Scientist: The target is an archaeal protein containing a PRC-barrel domain, and the binder is a nanobody, numbered sequentially rather than by an antibody scheme.

Target: MLSHVTDLIGMTVYTDKGIVVGNVDDLIVDIDGLRIYGLYISRTNSKLVEDGVAVSVPYGWIKAVGDVILLRRFPQYVRKPKD

Starting binder: QVQLVESGGGLVQAGGSLRLSCAASGNFGNALSVGWYRQTPGSQRELVATITGTIRRSAGNTNYVDSVKGRFTISGDNAKNTVYLQMSSLKPEDTAVYYCNLKRVRFGIVDPYNYWGQGTQVTVSS

This is the structural model for those sequences.
């Protein structure tokens, strides 16, 4: 059981299909710091995310936390934003 | 969609002060950062000041370009969905169009969705 939300930092994140997304580098919070939005992963699996760019994973997508973080959902492929 | 409206710019003498405001439609919820940039003609936009919303960068943490440290202060009012830039000890070099910027987190990608205001002119006369 986690004792602090910062214990998530450094953990490996897997999709619901067991595919690695990347490692948690930081947590995203509201500007005032009172509420956690989700996980920030700075380098991602390029099979899941175009060019391995950074993603945020909303807190509500987390299914389970143990030795790793397991997501209940993740898109099949995430494209980089268009300019 | 978020709209940002800047106000508070104008003409001021060197050594003077101005307070810029940036009001957002809706709220700043899930913002990665909010802040101010400035631009002179023929140059790229320069970061002036930001507030960030991540744990490792300390939620609510402010960051300033070196040229404004000690003179400018960024602050926010979540209840009003407004961010302020208090500018003091203004110099002619601070003359620029000042833009409010919001980087919003969305699922799957940390936001290249930068929302920009239309800008407010600050002119500092000697």
């Amino acid at each position: 059981m986690l004792s602090h939300v910062t214990d998530l930092i450094g953990m490996t994140v897997y999709t619901d299909k067991g595919i690695v997304v990347g490692n948690v580098d930081d947590l995203i919070v509201d500007i005032d710091g009172l509420r956690i939005y989700g996980l920030y992963i700075s380098r991602t699996n390029s099979k899941l995310v175009e060019d391995g760019v950074a993603v945020s994973v909303p807190y509500g997508w987390i299914k389970a936390v143990g030795d790793v973080i397991l997501l209940r959902r993740f898109p099949q492929y995430v494209r980089k934003p268009k300019d | 969609q978020v709209q940002l409206v800047e106000s508070g710019g104008g003409l001021v003498q060197a050594g003077g002060s101005l307070r810029l405001s940036c009001a957002a439609s809706g709220n700043f919820g899930n913002a990665l950062s909010v802040g101010w940039y400035r631009q002179t003609p023929g140059s790229q936009r320069e970061l002036v000041a930001t507030i960030t919303g991540t744990i490792r960068r300390s939620a609510g943490n402010t960051n300033y370009v070196d040229s404004v440290k000690g003179r400018f202060t960024i602050s926010g009012d979540n209840a009003k969905n407004t961010v302020y830039l208090q500018m003091s000890s203004l110099k002619p070099e601070d003359t620029a169009v000042y833009y409010c910027n919001l980087k919003r987190v969305r699922f799957g990608i940390v936001d290249p969705y930068n929302y920009w205001g239309q800008g407010t002119q600050v002119t500092v006369s000697s």

Where is the site?

Colleague: It takes in the target strands around D25–V29, Y37–Y40 and V55–S56, neighbouring loops, and the tail from P75 to D83. Every structure and binding outcome here is computed, not measured.

Scientist: What happens to binding when the binder carries R104Y, V105Q and P112I in CDR3?

Colleague: It is predicted to deteriorate. Neither this mutant nor the starting binder docks convincingly, so contacts can't explain why. The start remains the current lead.

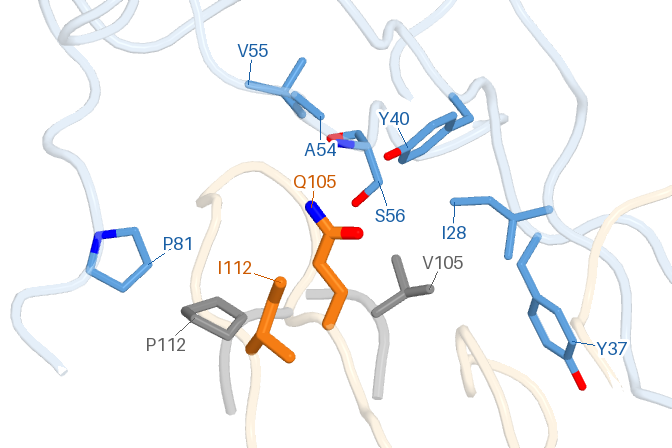
Binder changes V105Q and P112I near target Y40, V55 and P81, with old side chains gray, new ones orange and target residues blue. The close-ups each come from a single predicted structure, whose polar contacts are dashed; a bond that most other predictions lack is treated as absent in the text.

Scientist: With P112A alone, is the complex more or less stable?

Colleague: More stable, by prediction. A credible pose appears, with A112 resting against target P81. Removing proline's ring may let CDR3 settle against the target's tail. This becomes the current lead.

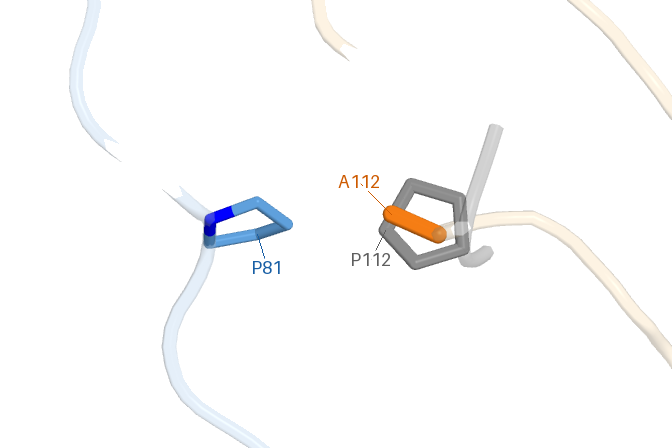
P112A beside target P81.

Scientist: Are R106Y, I109M and V110T, all in CDR3, bad news?

Colleague: Yes, expected binding falls and the pose becomes uncertain. In the lead, R106's backbone bonds to target S56, I109 touches target V53, K80 and P81, and V110 lies against target Y40, A54 and V55. Polar threonine may suit that greasy patch poorly, but no change is tested alone.

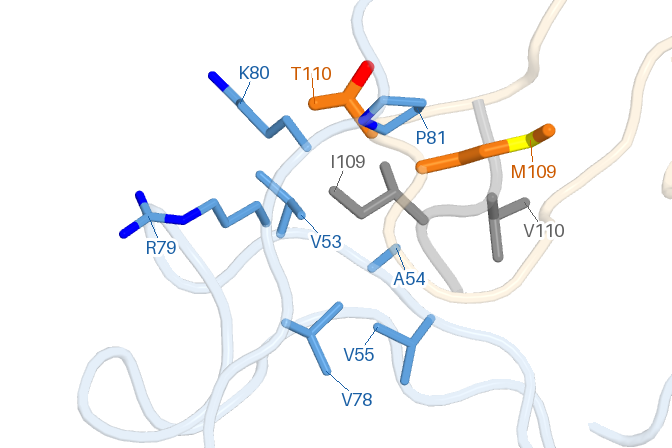
I109M and V110T near target V53, A54, V55 and P81.

Scientist: G29F in CDR1: stronger or weaker?

Colleague: Weaker in the model, with no dependable pose. Binder G29 only grazes target D30. The loop may need glycine's flexibility, or lack room for a ring.

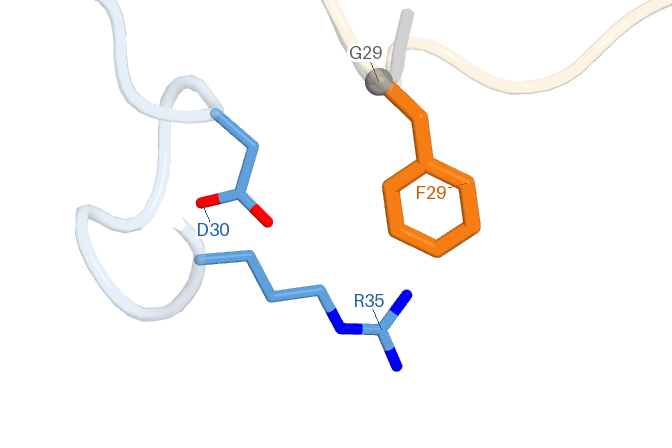
G29F near target D30 and R35.

Scientist: Can I55D, in CDR2, out-bind the current lead?

Colleague: No, it is predicted to fall far short, without settling on the target. Binder I55 nestles against target T6, L27 and V29, while its backbone hydrogen-bonds to D26 and L27. Burying a charge among those largely nonpolar side chains is probably costly.

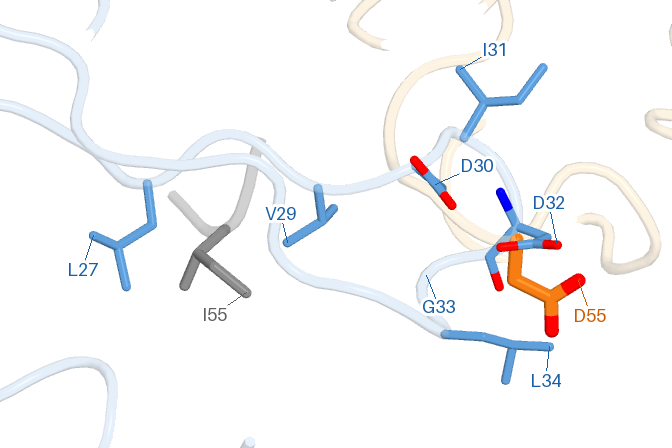
I55D laid onto the earlier design's pose, near target L27 and V29.

Scientist: What does G53D, also in CDR2, do to binding?

Colleague: Predicted binding deteriorates sharply, and the docking turns unreliable. Binder G53 pairs backbone to backbone with target V29. Aspartate would plausibly put a charge beside the target's hydrophobic V29 and I31 and acidic D30.

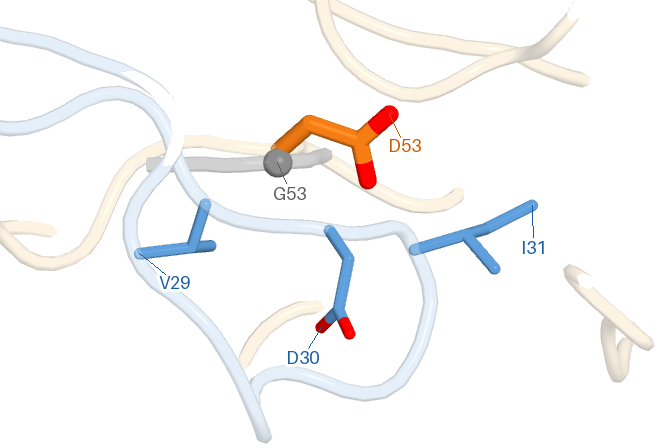
G53D beside target V29, D30 and I31.

Scientist: With F28L in CDR1 and G108E in CDR3, is the complex more or less stable?

Colleague: Less stable, as computed, with no clear pose. Binder F28 just brushes target I31, whereas G108 makes a backbone hydrogen bond with target S56. Glutamate might crowd that pairing, though F28L could contribute too.

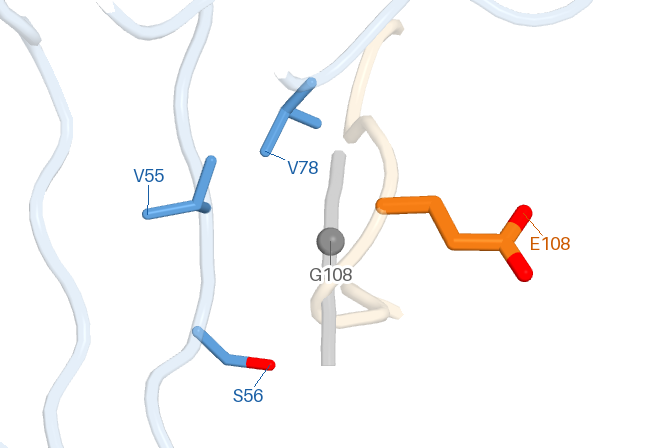
G108E near target V55, S56 and V78.

Scientist: Are I55K and R106G bad news?

Colleague: Yes, very bad news for predicted binding, and the pose dissolves. Glycine could loosen the binder backbone that meets target S56. Lysine again puts a charge against target L27 and V29, which fits a hydrophobic preference at binder position 55 without isolating it.

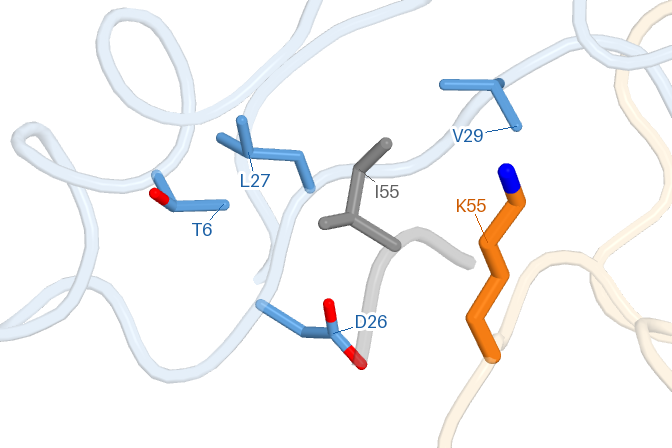
I55K laid onto the earlier design's pose, near target T6, D26, L27 and V29.

Scientist: F28V with V110L: stronger or weaker?

Colleague: Much weaker by prediction, with no trustworthy placement. Binder V110 sits against target Y40, A54 and V55 and shares a backbone bond with A54. Leucine is hydrophobic too, so shape may matter, but F28V also alters the light touch on target I31.

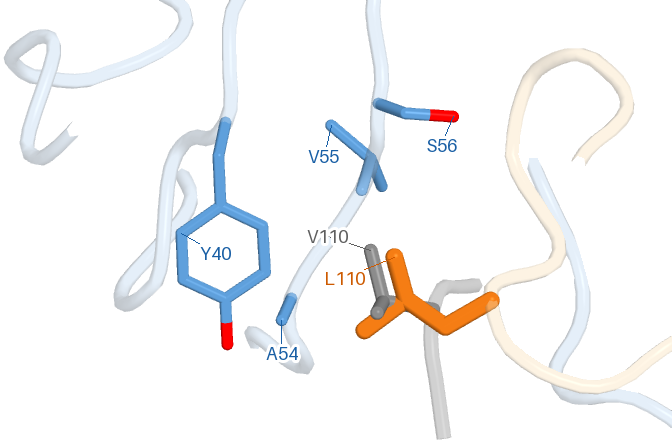
V110L near target Y40, A54 and V55.

Scientist: Can a mutant with N30G, G53L and R106P out-bind the current lead?

Colleague: Yes, the model says it can. Binder L53 keeps the backbone bond to target V29 and adds packing on V29 and I31, so that spot seems to welcome a nonpolar side chain. Binder G30 skims target I28, Y37 and S56, where asparagine skimmed D30 and Y37, and P106 loses arginine's backbone bond to target S56.

Elsewhere, binder L32 reaches target Y40 and framework N78 engages target D30 and D32, while binder T54 loses its bond to target D26 and V110 leaves target A54. Credit can't be divided, and all three changes enter the current lead.

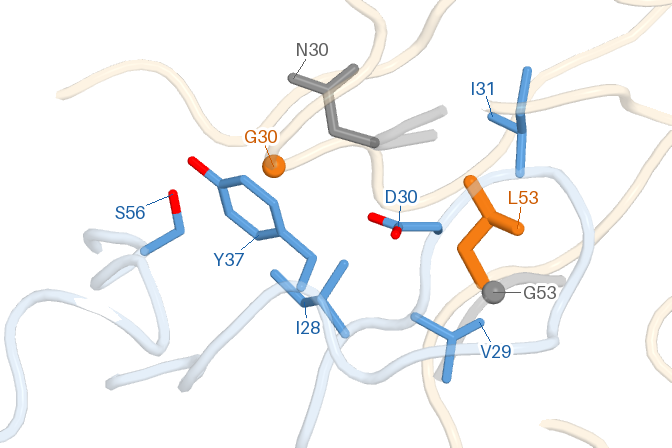
G53L and N30G near target I28, V29, I31 and Y37.

Scientist: What happens with Y113F in CDR3?

Colleague: Binding probably stays level, so the lead is unchanged. Binder Y113 lies against target P81 and D83 and hydrogen-bonds to D83's backbone. Phenylalanine merely grazes P81, suggesting the hydroxyl contributes little in this design.

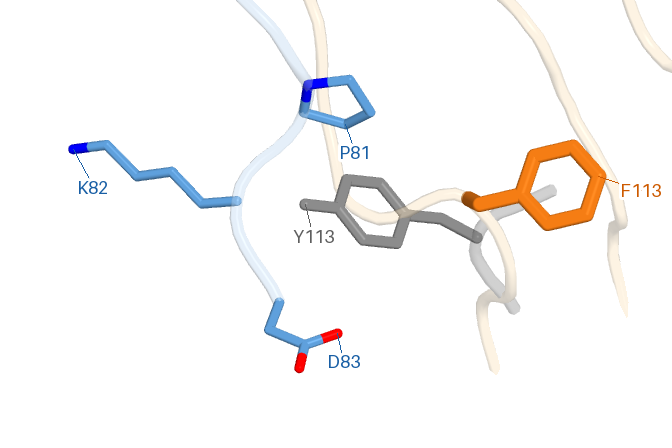
Y113F beside target P81, K82 and D83.

Scientist: With L53I, is the complex more or less stable?

Colleague: Far less stable in the prediction, and no longer reliably docked. Isoleucine is as greasy as leucine but branches next to the backbone, which may disturb the pairing with target V29 or the fit against target I31.

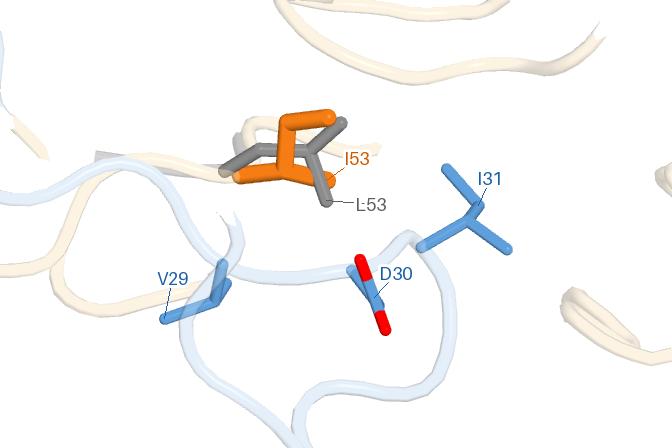
L53I beside target V29, D30 and I31.

Scientist: Are F28D in CDR1 and F107D in CDR3 bad news?

Colleague: No, they are very good news for predicted binding. Binder position 28 gives up its packing on target I31. Position 107 leaves target V78 and lightly touches target Y37, S56, W61 and P75. Meanwhile, binder R104 gains a hydrogen bond to target S56, V105 packs against that serine, and N78 adds a backbone bond to target D32.

The aspartates themselves touch little, so the gain may come from the loops resettling. Both are carried into the current lead.

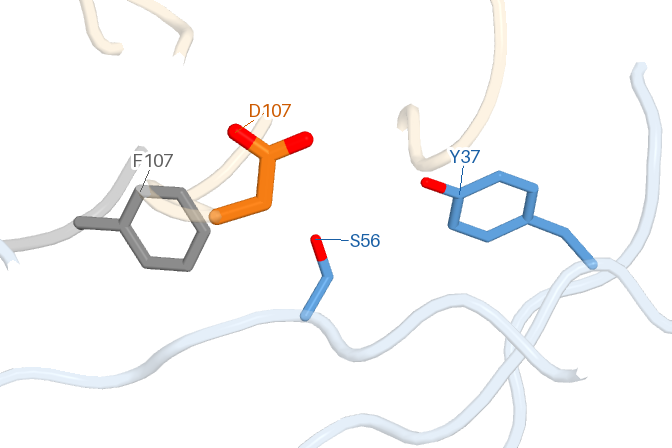
F107D near target Y37 and S56, with the old binder laid onto the new pose.

Scientist: Y113L: stronger or weaker?

Colleague: Weaker, as modelled. Leucine still touches target P81 but loses tyrosine's packing and backbone bond with target D83. Binder R104 also lets go of target S56, and P106 of target V78, so the ring may help position CDR3.

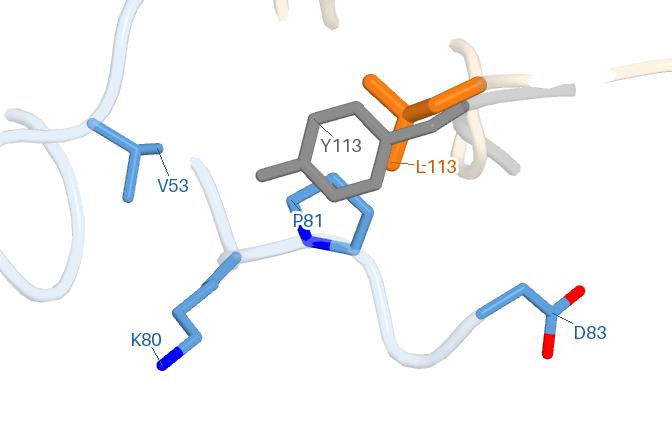
Y113L near target K80, P81 and D83.

Scientist: Can G30S with V105W out-bind the current lead?

Colleague: No, it is expected to fall far short, with no convincing pose. Binder V105 fits against target Y40, A54, V55 and S56, where tryptophan is probably too bulky. Serine could also disturb CDR1, where G30 grazes target I28 and Y37.

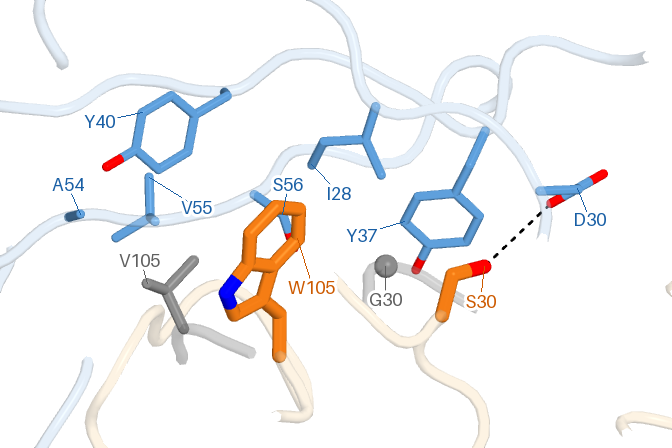
V105W and G30S near target I28, Y37, Y40 and V55.

Scientist: What happens with R56F in CDR2 and Y113M?

Colleague: Binding probably deteriorates. Binder F56 keeps arginine's contacts with target I9 and D26 and adds T6, but loses the hydrogen bond to target D25's backbone and the positive charge beside two aspartates. Binder M113 holds target P81 but not D83. Either loss may outweigh a new backbone bond from binder R57 to target D26.

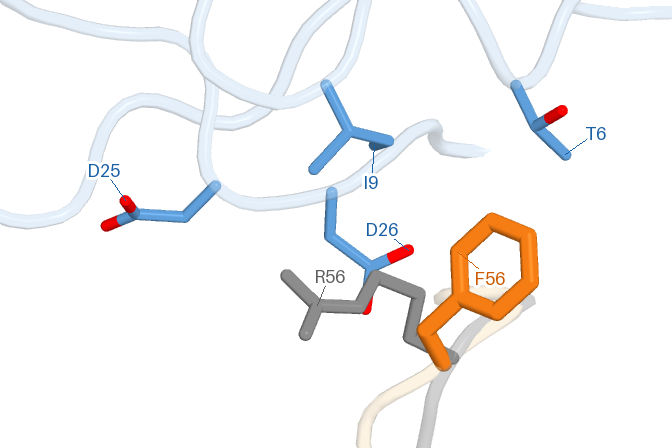
R56F near target T6, I9, D25 and D26.

Scientist: With R57S in CDR2 and N114R in CDR3, is the complex more or less stable?

Colleague: Much less stable, by prediction. Binder R114 turns a faint contact with target D83 into a salt bridge, while S57 loses arginine's faint contact with target D26. New hydrogen bonds form elsewhere, but binder L32 stops packing on target I28, L53 stops packing on target V29, and I55 loses its backbone bond to target D26. Bonds at the edge apparently don't repay a loosened core.

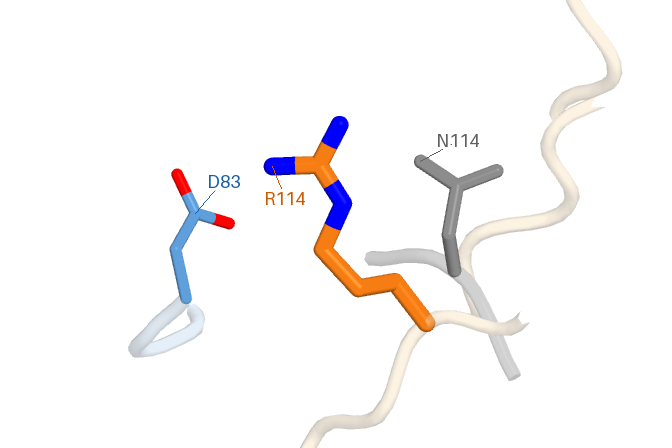
N114R beside target D83.

Scientist: Is N27R in CDR1, together with Y113F, bad news?

Colleague: Yes, predicted binding drops steeply. Binder position 27 makes no lasting target contact either way, and F113 keeps target P81 but loses D83. Y113F was neutral in an earlier lead, so either N27R or the changed background may be responsible; the contacts don't settle it.

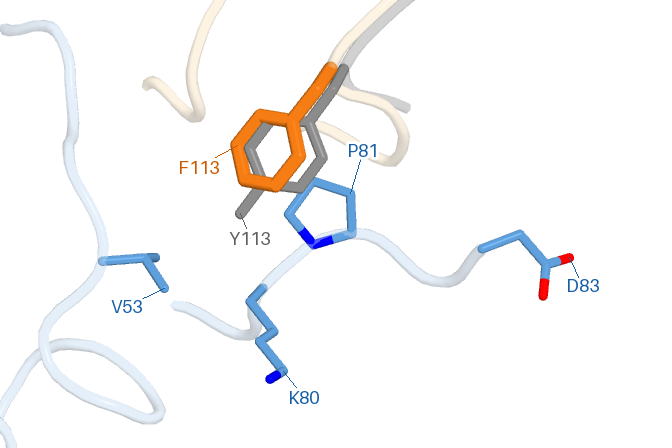
Y113F near target K80, P81 and D83.

Scientist: Which design comes out best overall?

Colleague: The one carrying F28D, N30G, G53L, R106P, F107D and P112A. It has a confidently modelled interface and is predicted to bind far better than the start.

Its sequence: QVQLVESGGGLVQAGGSLRLSCAASGNDGGALSVGWYRQTPGSQRELVATITLTIRRSAGNTNYVDSVKGRFTISGDNAKNTVYLQMSSLKPEDTAVYYCNLKRVPDGIVDAYNYWGQGTQVTVSS

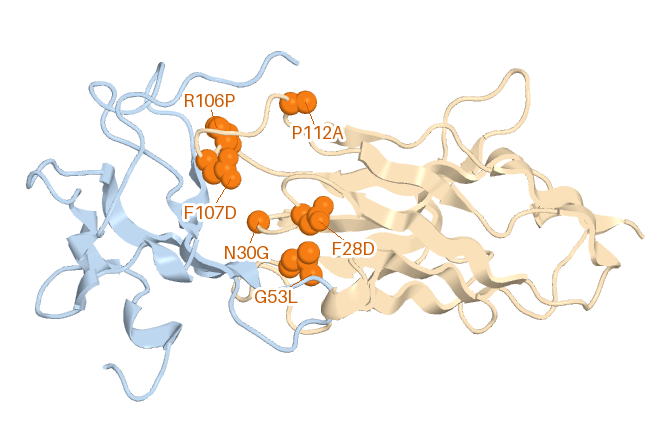
The whole final complex, with the target pale blue, the binder pale orange and side chains that differ from the start as orange spheres.

Scientist: So what does this target want from a binder?

Colleague: The predictions favor a CDR2 that pairs its backbone with target D26–V29, with leucine at binder position 53, hydrophobic isoleucine at 55 and arginine at 56 beside the target's aspartates. Binder L32 covers target I28 and Y40, and polar N78 meets target D30–D32.

In CDR3, they favor compact V105 on the target's Y40–A54–V55 patch, R104 and P106's backbone bonding to target S56, alanine at 112, and an aromatic residue, most safely tyrosine, at 113 against the target's tail. The aspartates at binder positions 28 and 107 are supported only as a pair.

They disfavor aspartate or isoleucine at binder position 53, charge at 55, bulk at 29 and probably at 105, and a peripheral salt bridge that comes with looser central packing.